# Nanobody variants against an ASCH domain-containing protein

## The starting interface

The starting design was a nanobody (VHH) that lay across several strands and adjoining loops of its target, an ASCH domain-containing protein. All structures and binding effects described here were computed, not measured.

Target sequence: MEKLVTIIDQLPLASRPYTAQDGTQKVFNSRGFILSDGIDEFYAEMTGDMAVAAGEYDTGVWHKVQGYMRQRSFQDKNGVTRYENQIFITKLI

Starting design: QLQLVESGGGLVQAGGSMRLSCAASRNSDIWEMGWHRQAPGKQRELVAKIFFGRPSYADSVKGRFTISRDNTKNTVYLQMNSLKVEDTAVYYCAARVTGLPDDYWGQGTQVTVSS

Predicted structure:
């Protein structure tokens, strides 16, 4: 998907360690964004090397966001499966 | 890891007011906070949440409850007015953080509304 947005807030880099299948210690990097299309605000997430390399974006202009939506699921404390769609950024121009 | 500590619960008469607080051990990667409740024999339900200063409420509490967030103190509040016996529940603080799909949860605080 592709959308014109303004950047409301750019959250700091979150780095989370994990162990890869080969036993190597690795880090999962992500950065949250609060975006607006002029009607609604929504949360989107940038990951990997792009999240690490991202500088500060100009909040005073419109940007083009490209990304995808992935459904995530989890069980709540009552054992009920819950579903939530999350937006991931693949490009922010 | 992120810790959430609720406070402010207790016993209150119907028609009364109560303010719950939730202190977070950090706030830099929290993008949404909220309150859920679980009454005896019922499933946990969303009460209120706040996303970038925008609150939203369950229909059952709209107009009576107000959520707010103080980022300088890493704290979210729930002001509960015009309390009803039906509001009796354990109230849980919840937070959403960057890079994790699940909410972080507090231990809960009991709110009991007597007639």
């Amino acid at each position: 998907m592709e959308k014109l947005v303004t950047i409301i807030d750019q959250l700091p880099l979150a780095s989370r360690p994990y162990t890869a299948q080969d036993g190597t210690q690795k880090v999962f990097n992500s950065r949250g964004f609060i975006l607006s299309d002029g009607i609604d605000e929504f949360y989107a997430e940038m990951t990997g090397d792009m999240a690490v390399a991202a500088g500060e974006y100009d909040t005073g202009v419109w940007h083009k966001v490209q990304g995808y939506m992935r459904q995530r699921s989890f069980q709540d404390k009552n054992g009920v499966t819950r579903y939530e769609n999350q937006i991931f950024i693949t490009k922010l121009i | 890891q992120l810790q959430l500590v609720e406070s402010g619960g207790g016993l209150v008469q119907a028609g009364g007011s109560m303010r719950l607080s939730c202190a977070a051990s950090r706030n830099s990667d929290i993008w949404e906070m909220g309150w859920h409740r679980q009454a005896p024999g019922k499933q946990r339900e969303l009460v209120a949440k706040i996303f970038f200063g925008r609150p939203s409420y369950a229909d059952s509490v709209k107009g009576r409850f107000t959520i707010s967030r103080d980022n300088t103190k890493n704290t979210v509040y729930l002001q509960m007015n015009s309390l009803k016996v039906e509001d009796t529940a354990v109230y849980y603080c919840a937070a959403r953080v960057t890079g994790l799909p699940d909410d972080y949860w507090g231990q809960g605080t009991q709110v009991t509304v007597s007639s």

Residues are numbered sequentially along each chain, not by an antibody scheme. In the binder's CDR1, Asp29 formed a salt bridge with target Arg16, and Trp31 rested on target Tyr43. In CDR2, Phe51 and Phe52 covered the area around target Ile34, while Arg54 paired with target Glu41. CDR3 ran from target Ala14 to Phe74, with binder Arg96 bridging to target Glu84. The framework met target Lys77 and Asn78.

Each round was compared with the incumbent, the best design up to that point.

## CDR1 and CDR3 near target Arg16 and Tyr43

In round 1, swapping W31Y into the starting design impaired predicted binding. Binder Trp31 had lain against target Tyr43, and the tyrosine variant could not be placed reliably. The smaller, more polar ring may have covered this surface less well than the indole. Trp31 was kept.

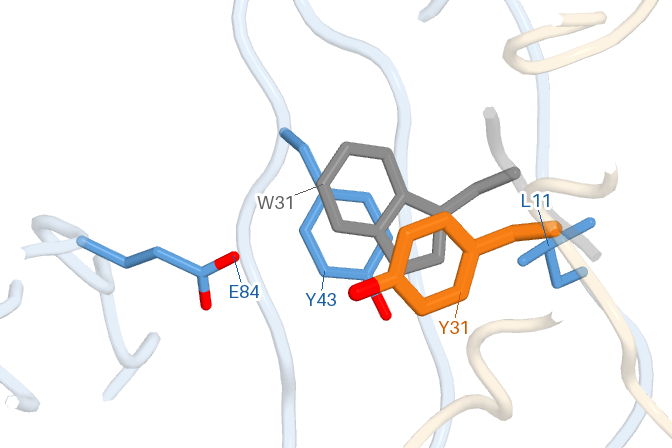
W31Y beside target Leu11, Tyr43 and Glu84, with the old side chain gray, the new one orange and target residues blue. The close-ups each come from a single predicted structure, whose polar contacts are dashed; the description keeps to bonds found in a majority of the models.

For round 2's G99K and D102S variant, binding was expected to be weaker than the incumbent's. Binder Gly99 had made a backbone hydrogen bond to target Glu45, and binder Asp102 had leaned on target Phe74. No dependable pose emerged, and both changes were dropped. Lysine may have crowded a close backbone approach, although this round could not separate the two effects.

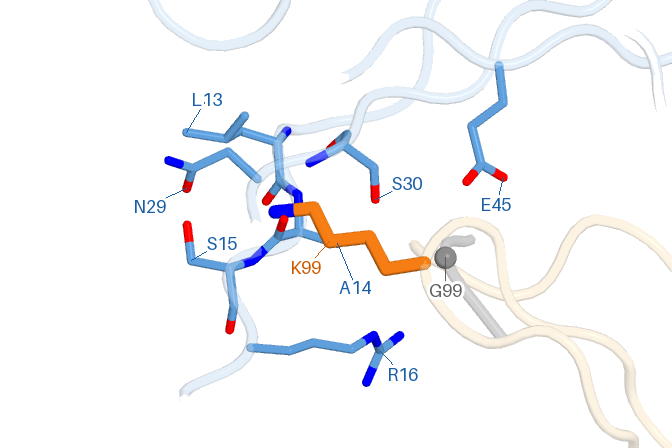
G99K laid onto the earlier design's pose, near target Ala14, Arg16, Ser30 and Glu45.

The binder with L100S, in round 3, was predicted to bind about as avidly as the incumbent. Leucine had rested against target Arg16, which serine only grazed. Nearby, binder Pro101 exchanged its packing against target Arg72 for a backbone hydrogen bond, and binder Asp102 left target Phe74. The leucine contact appeared to be worth little, and the incumbent stood.

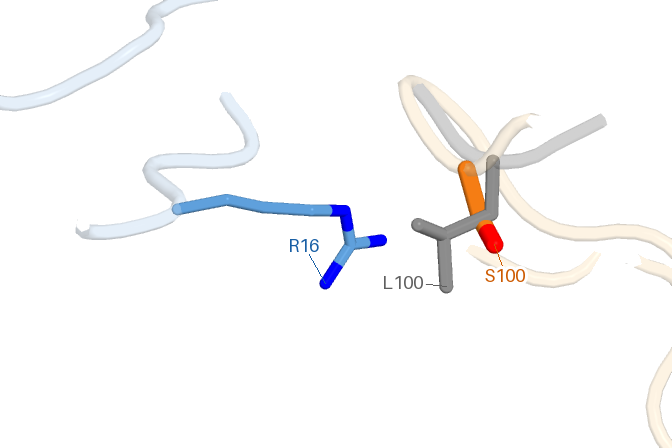
L100S beside target Arg16.

According to the model, D29G in round 4 likely enhanced binding. The salt bridge to target Arg16 disappeared, and glycine only brushed target Leu11 and Pro12. However, binder Arg26 no longer sat near the like-charged Arg16, and binder Phe52 gained contact with target Glu41. Reduced repulsion or a freer backbone may have outweighed the lost ion pair. This variant became the incumbent.

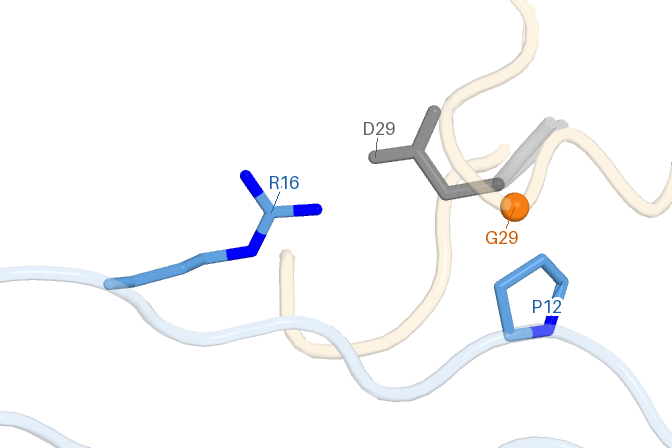
D29G with target Pro12 and Arg16.

## CDR2 and the strands around target Ile34

Given F51V in round 5, predicted binding dropped sharply. Binder Phe51 had nestled among target Ile34, Glu41, Phe42 and Tyr43, whereas the valine variant had no trustworthy placement. A short, branched side chain probably could not span that patch.

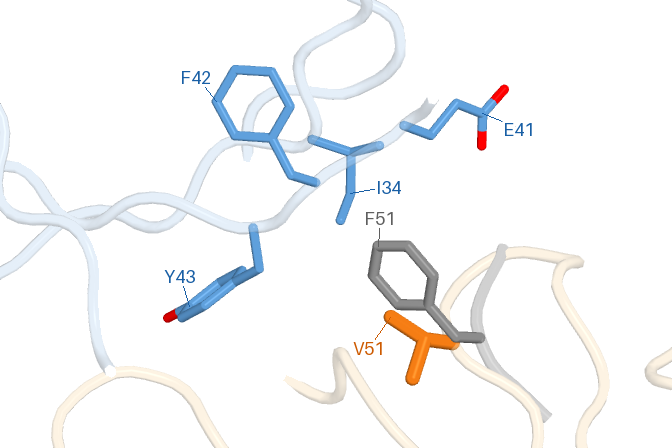
F51V with target Ile34, Glu41, Phe42 and Tyr43.

Introduced into the incumbent in round 6, F51R severely impaired modelled binding. Arginine could in principle pair with target Glu41, but no convincing complex was obtained. The phenyl ring had occupied a largely nonpolar site, where burying a charge would probably be costly.

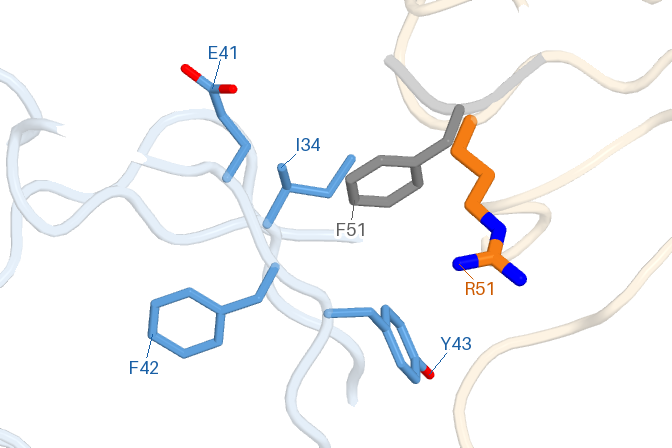
F51R laid onto the earlier design's pose, among target Ile34, Glu41, Phe42 and Tyr43.

With F51L and R54Y in round 7, expected binding was far weaker than the incumbent's. The pair removed both the binder's Phe51 ring and the charge that had bridged to target Glu41, leaving the pose uncertain. Neither change could be blamed alone, although the result fitted a need for a flat aromatic group at position 51. Phe51 and Arg54 were retained.

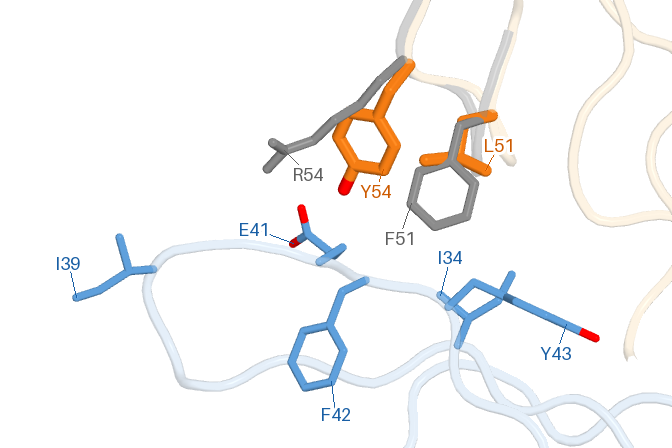
F51L and R54Y laid onto the earlier design's pose, near target Ile34, Ile39, Glu41 and Tyr43.

## CDR3 and its neighbouring loops

In round 8, the binder with P101W was predicted to bind more avidly than the incumbent. Proline had touched only target Arg72. Tryptophan kept that contact, added a backbone hydrogen bond to it, and reached target Tyr43, Glu45, Glu84, Gln86 and Phe88. Binder Asp102 also gained a salt bridge to target Arg72, while binder Thr98 lost its hydrogen bond to target Tyr43. The broad indole plausibly filled space that proline had left open, and it was carried forward.

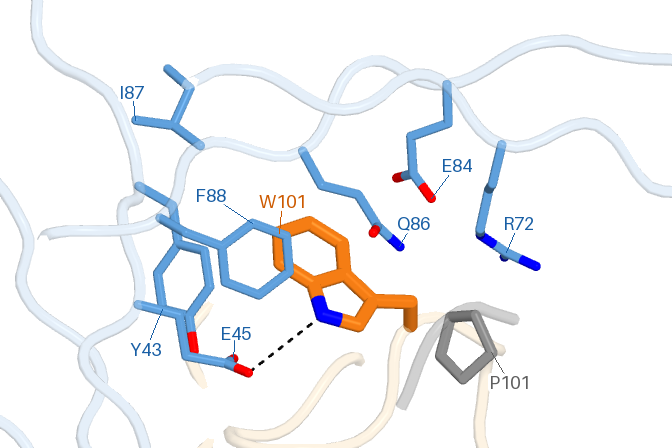
P101W with target Tyr43, Glu45, Arg72, Glu84, Gln86 and Phe88.

The model indicated that F52S with L100Y, in round 9, likely enhanced binding. Binder Phe52 had covered target Ile8, Ile34 and Glu41. Serine gave up Ile8, stayed against Ile34 and hydrogen-bonded to Glu41, whose carboxylate may prefer a hydroxyl to a phenyl ring. Binder Tyr100 made only glancing contact with target Arg16. Elsewhere, binder Thr98 regained its hydrogen bond, and Trp101 drew away from target Tyr43 and Glu45. Both changes entered the incumbent, their separate contributions unresolved by this round.

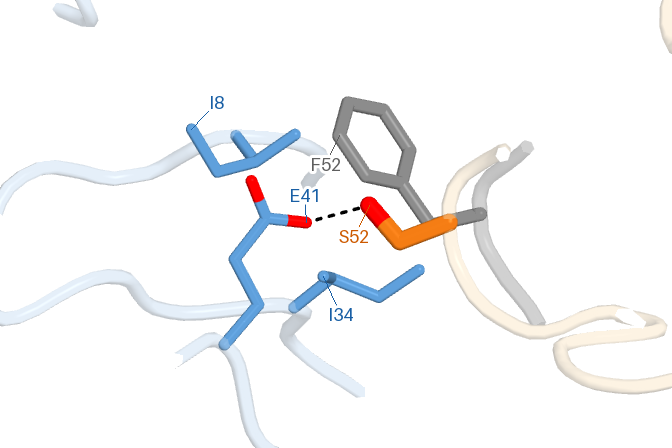
F52S with target Ile8, Ile34 and Glu41.

Given W31Y and T98Y in round 10, computed binding fell steeply. Binder Trp31 had contacted target Leu11 and Tyr43, while binder Thr98 had fitted against target Ala14, Ser30 and Arg31 and hydrogen-bonded to Tyr43. The variant could not be positioned with confidence and was discarded. W31Y had already been unfavorable alone, so either change could have contributed.

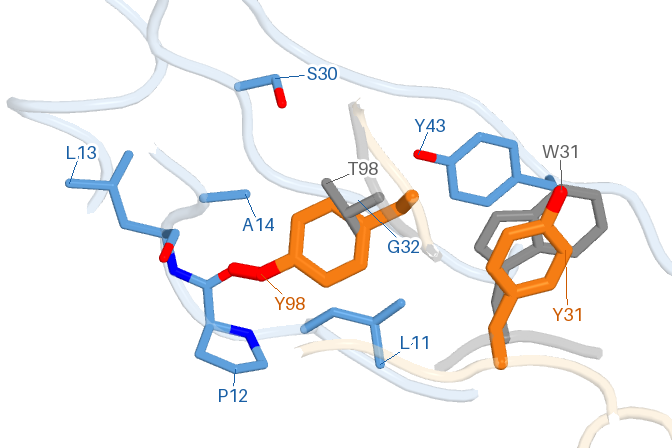
W31Y and T98Y near target Leu11, Ala14, Ser30 and Tyr43.

Swapped into the incumbent in round 11, Y100L did not appreciably alter predicted binding. Leucine restored the fuller contact with target Arg16, and no other contact shifted. Because this reversion left Ser52 in place, it pointed to F52S as the source of the gain in round 9. The incumbent kept Tyr100.

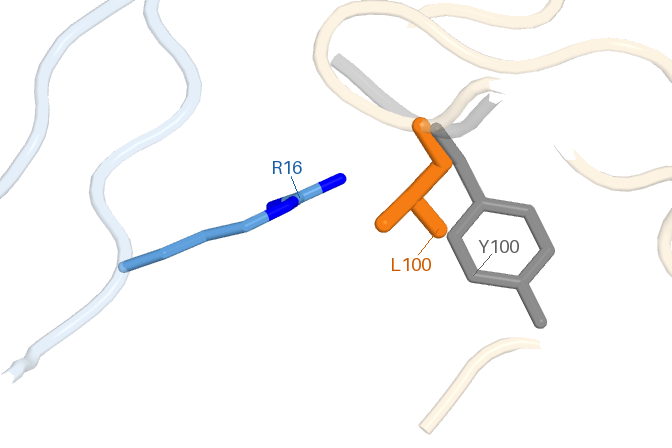
Y100L beside target Arg16.

For T98Y alone, in round 12, binding was expected to be much weaker than the incumbent's. Threonine's close fit against target Ala14, Ser30 and Arg31 gave way to an unresolved pose. Tyrosine also carries a hydroxyl, but on a ring that was probably too large for the site. Thr98 stayed.

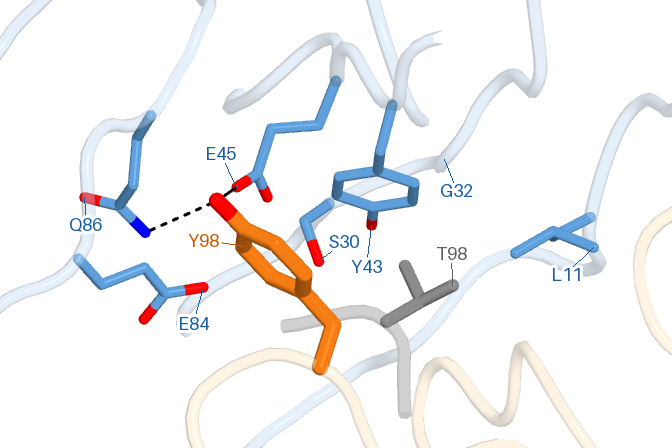
T98Y among target Leu11, Ser30, Gly32, Tyr43 and Glu45.

The binder with D102G, in round 13, was modelled to bind about as avidly as the incumbent. By this stage the aspartate only skimmed target Phe74, and glycine did the same. The side chain seemed dispensable, but the change offered no advantage and was not adopted.

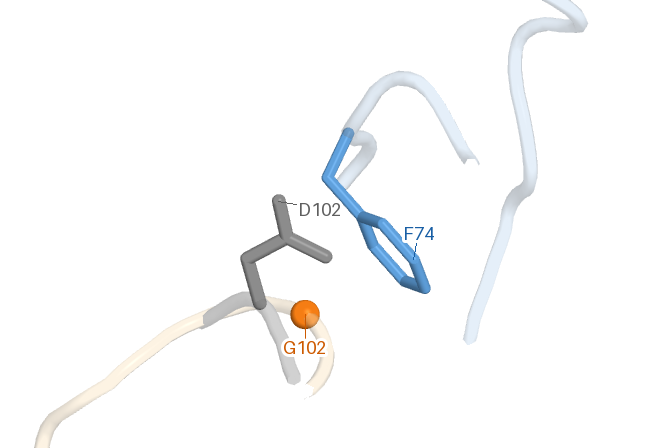
D102G beside target Phe74.

## CDR1 and CDR3 along target Leu11 to Arg16

By the model's account, G29L in round 14 likely diminished binding greatly. Where glycine had lightly touched target Leu11 and Pro12, leucine pressed against Pro12 and Ala14. Binder Trp101 also regained target Tyr43, and binder Asp102 its salt bridge to target Arg72. These added contacts did not explain the loss. Since glycine outperformed both aspartate and leucine, the loop may have needed a conformation that side chains hinder. Gly29 was kept.

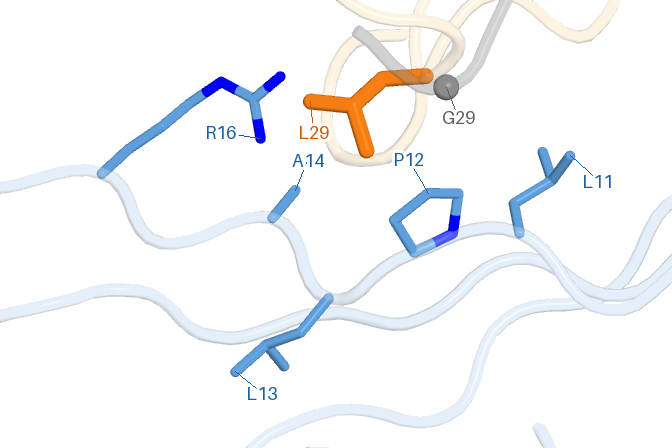
G29L with target Leu11, Pro12, Ala14 and Arg16.

With Y100L and D102G together in round 15, predicted binding stayed roughly level. Leucine again lay against target Arg16, while the Gly102 backbone hydrogen-bonded to target Glu84, which binder Trp101 also contacted. Like each change alone, the pair brought no clear benefit, suggesting that both positions were tolerant. The incumbent remained.

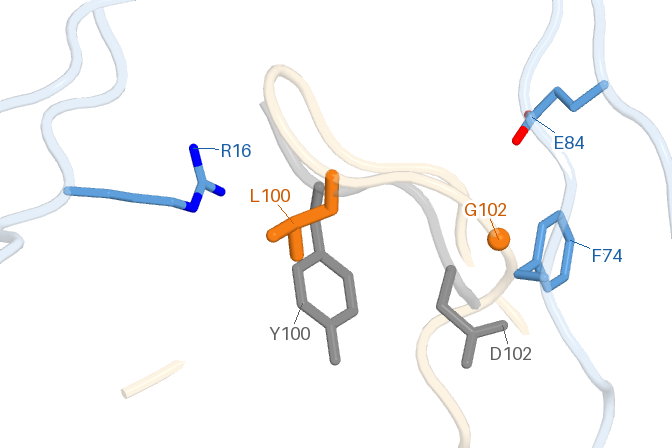
Y100L and D102G with target Arg16, Phe74 and Glu84.

Placed in the incumbent in round 16, N27Y and W31V strongly impaired computed binding. Binder Asn27 had scarcely reached target Pro12, whereas Trp31 had rested on target Leu11 and Tyr43. No reliable arrangement was found, and the pair was rejected. Loss of the large ring was a plausible cause, but neither change was tested alone.

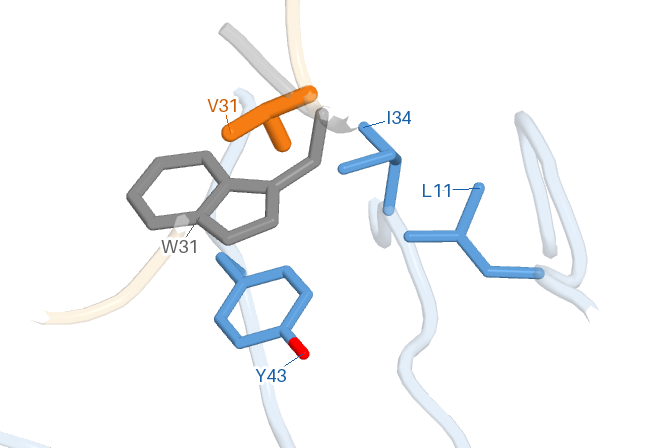
W31V with target Leu11, Ile34 and Tyr43.

In round 17, the binder with T98M was predicted to bind far less avidly than the incumbent. Its placement was uncertain, and methionine could not reproduce threonine's hydrogen bond to target Tyr43. Together with T98Y, this suggested that the site beside target Ala14 and Ser30 suited a short polar residue. Thr98 was again retained.

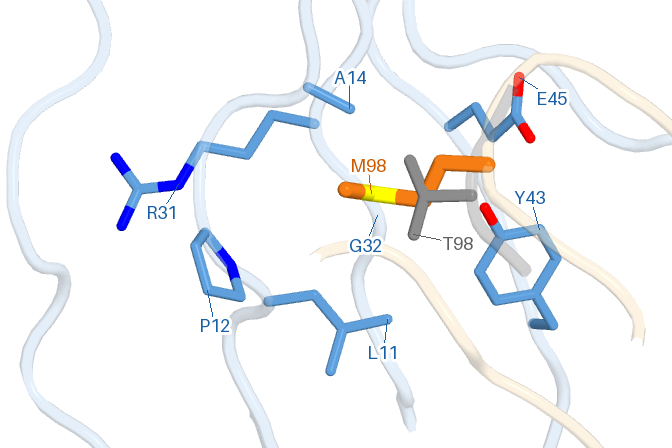
T98M near target Ala14, Arg31, Gly32 and Tyr43.

The model suggested that G29E with W31M, in round 18, likely diminished binding by a wide margin. The pair put a charged side chain where glycine had skirted target Leu11 and Pro12, and took the indole away from target Leu11 and Tyr43. No credible pose resulted, and either change could have been responsible. Neither was kept.

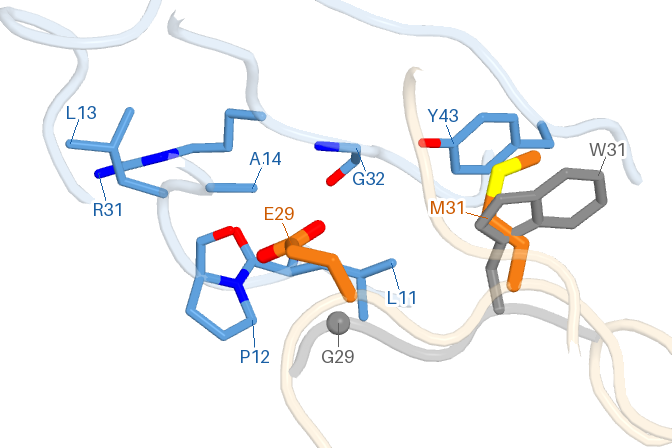
G29E and W31M laid onto the earlier design's pose, near target Leu11, Pro12, Ala14 and Tyr43.

Given W31M alone in round 19, predicted binding dropped heavily, again without a well-defined complex. This change was therefore sufficient for a large loss, leaving the effect of G29E unknown. Methionine is hydrophobic, but it apparently could not replace tryptophan's broad, rigid face against target Leu11 and Tyr43. The incumbent was unchanged.

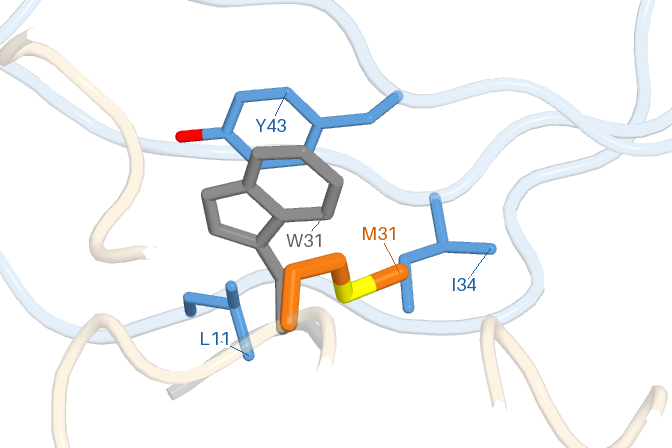
W31M laid onto the earlier design's pose, beside target Leu11, Ile34 and Tyr43.

## The interface as a whole

The best design overall came from round 9 and carried D29G, F52S, L100Y and P101W. Its predicted binding was far better than the starting design's, and its interface was modelled with moderate confidence.

Final design: QLQLVESGGGLVQAGGSMRLSCAASRNSGIWEMGWHRQAPGKQRELVAKIFSGRPSYADSVKGRFTISRDNTKNTVYLQMNSLKVEDTAVYYCAARVTGYWDDYWGQGTQVTVSS

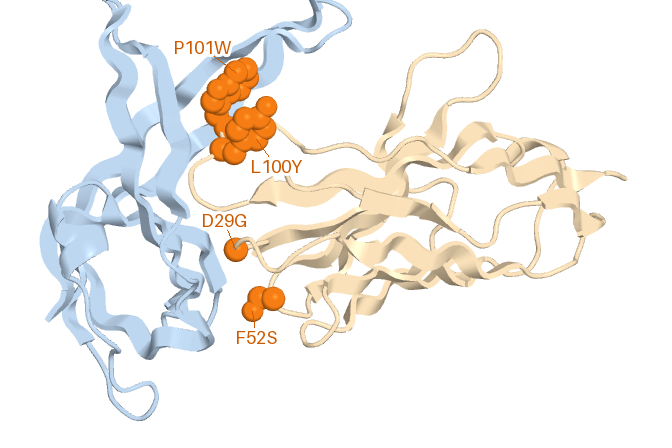
The whole final complex, with the target pale blue, the binder pale orange and side chains that differ from the start as orange spheres.

The predictions favored an interface carried by binder Trp31 against target Leu11 and Tyr43, binder Phe51 across target Ile34 and Glu41 to Tyr43, and a small, hydrogen-bonding Thr98 beside target Ala14 and Ser30. They also favored glycine at binder position 29, a serine at 52 that could bond to target Glu41, and tryptophan at 101, although that ring's contacts varied between models. Binder Arg54 and Arg96 supplied salt bridges to target Glu41 and Glu84, and the Gly99 backbone bonded to target Arg16 and Glu45, but none of these positions was changed in isolation. Binder positions 100 and 102 tolerated the single changes tried.

The predictions argued against shrinking the aromatic groups at binder positions 31 and 51, putting a positive charge at 51, or adding bulk at 29 and 98. Extra contacts alone did not reliably mean stronger predicted binding.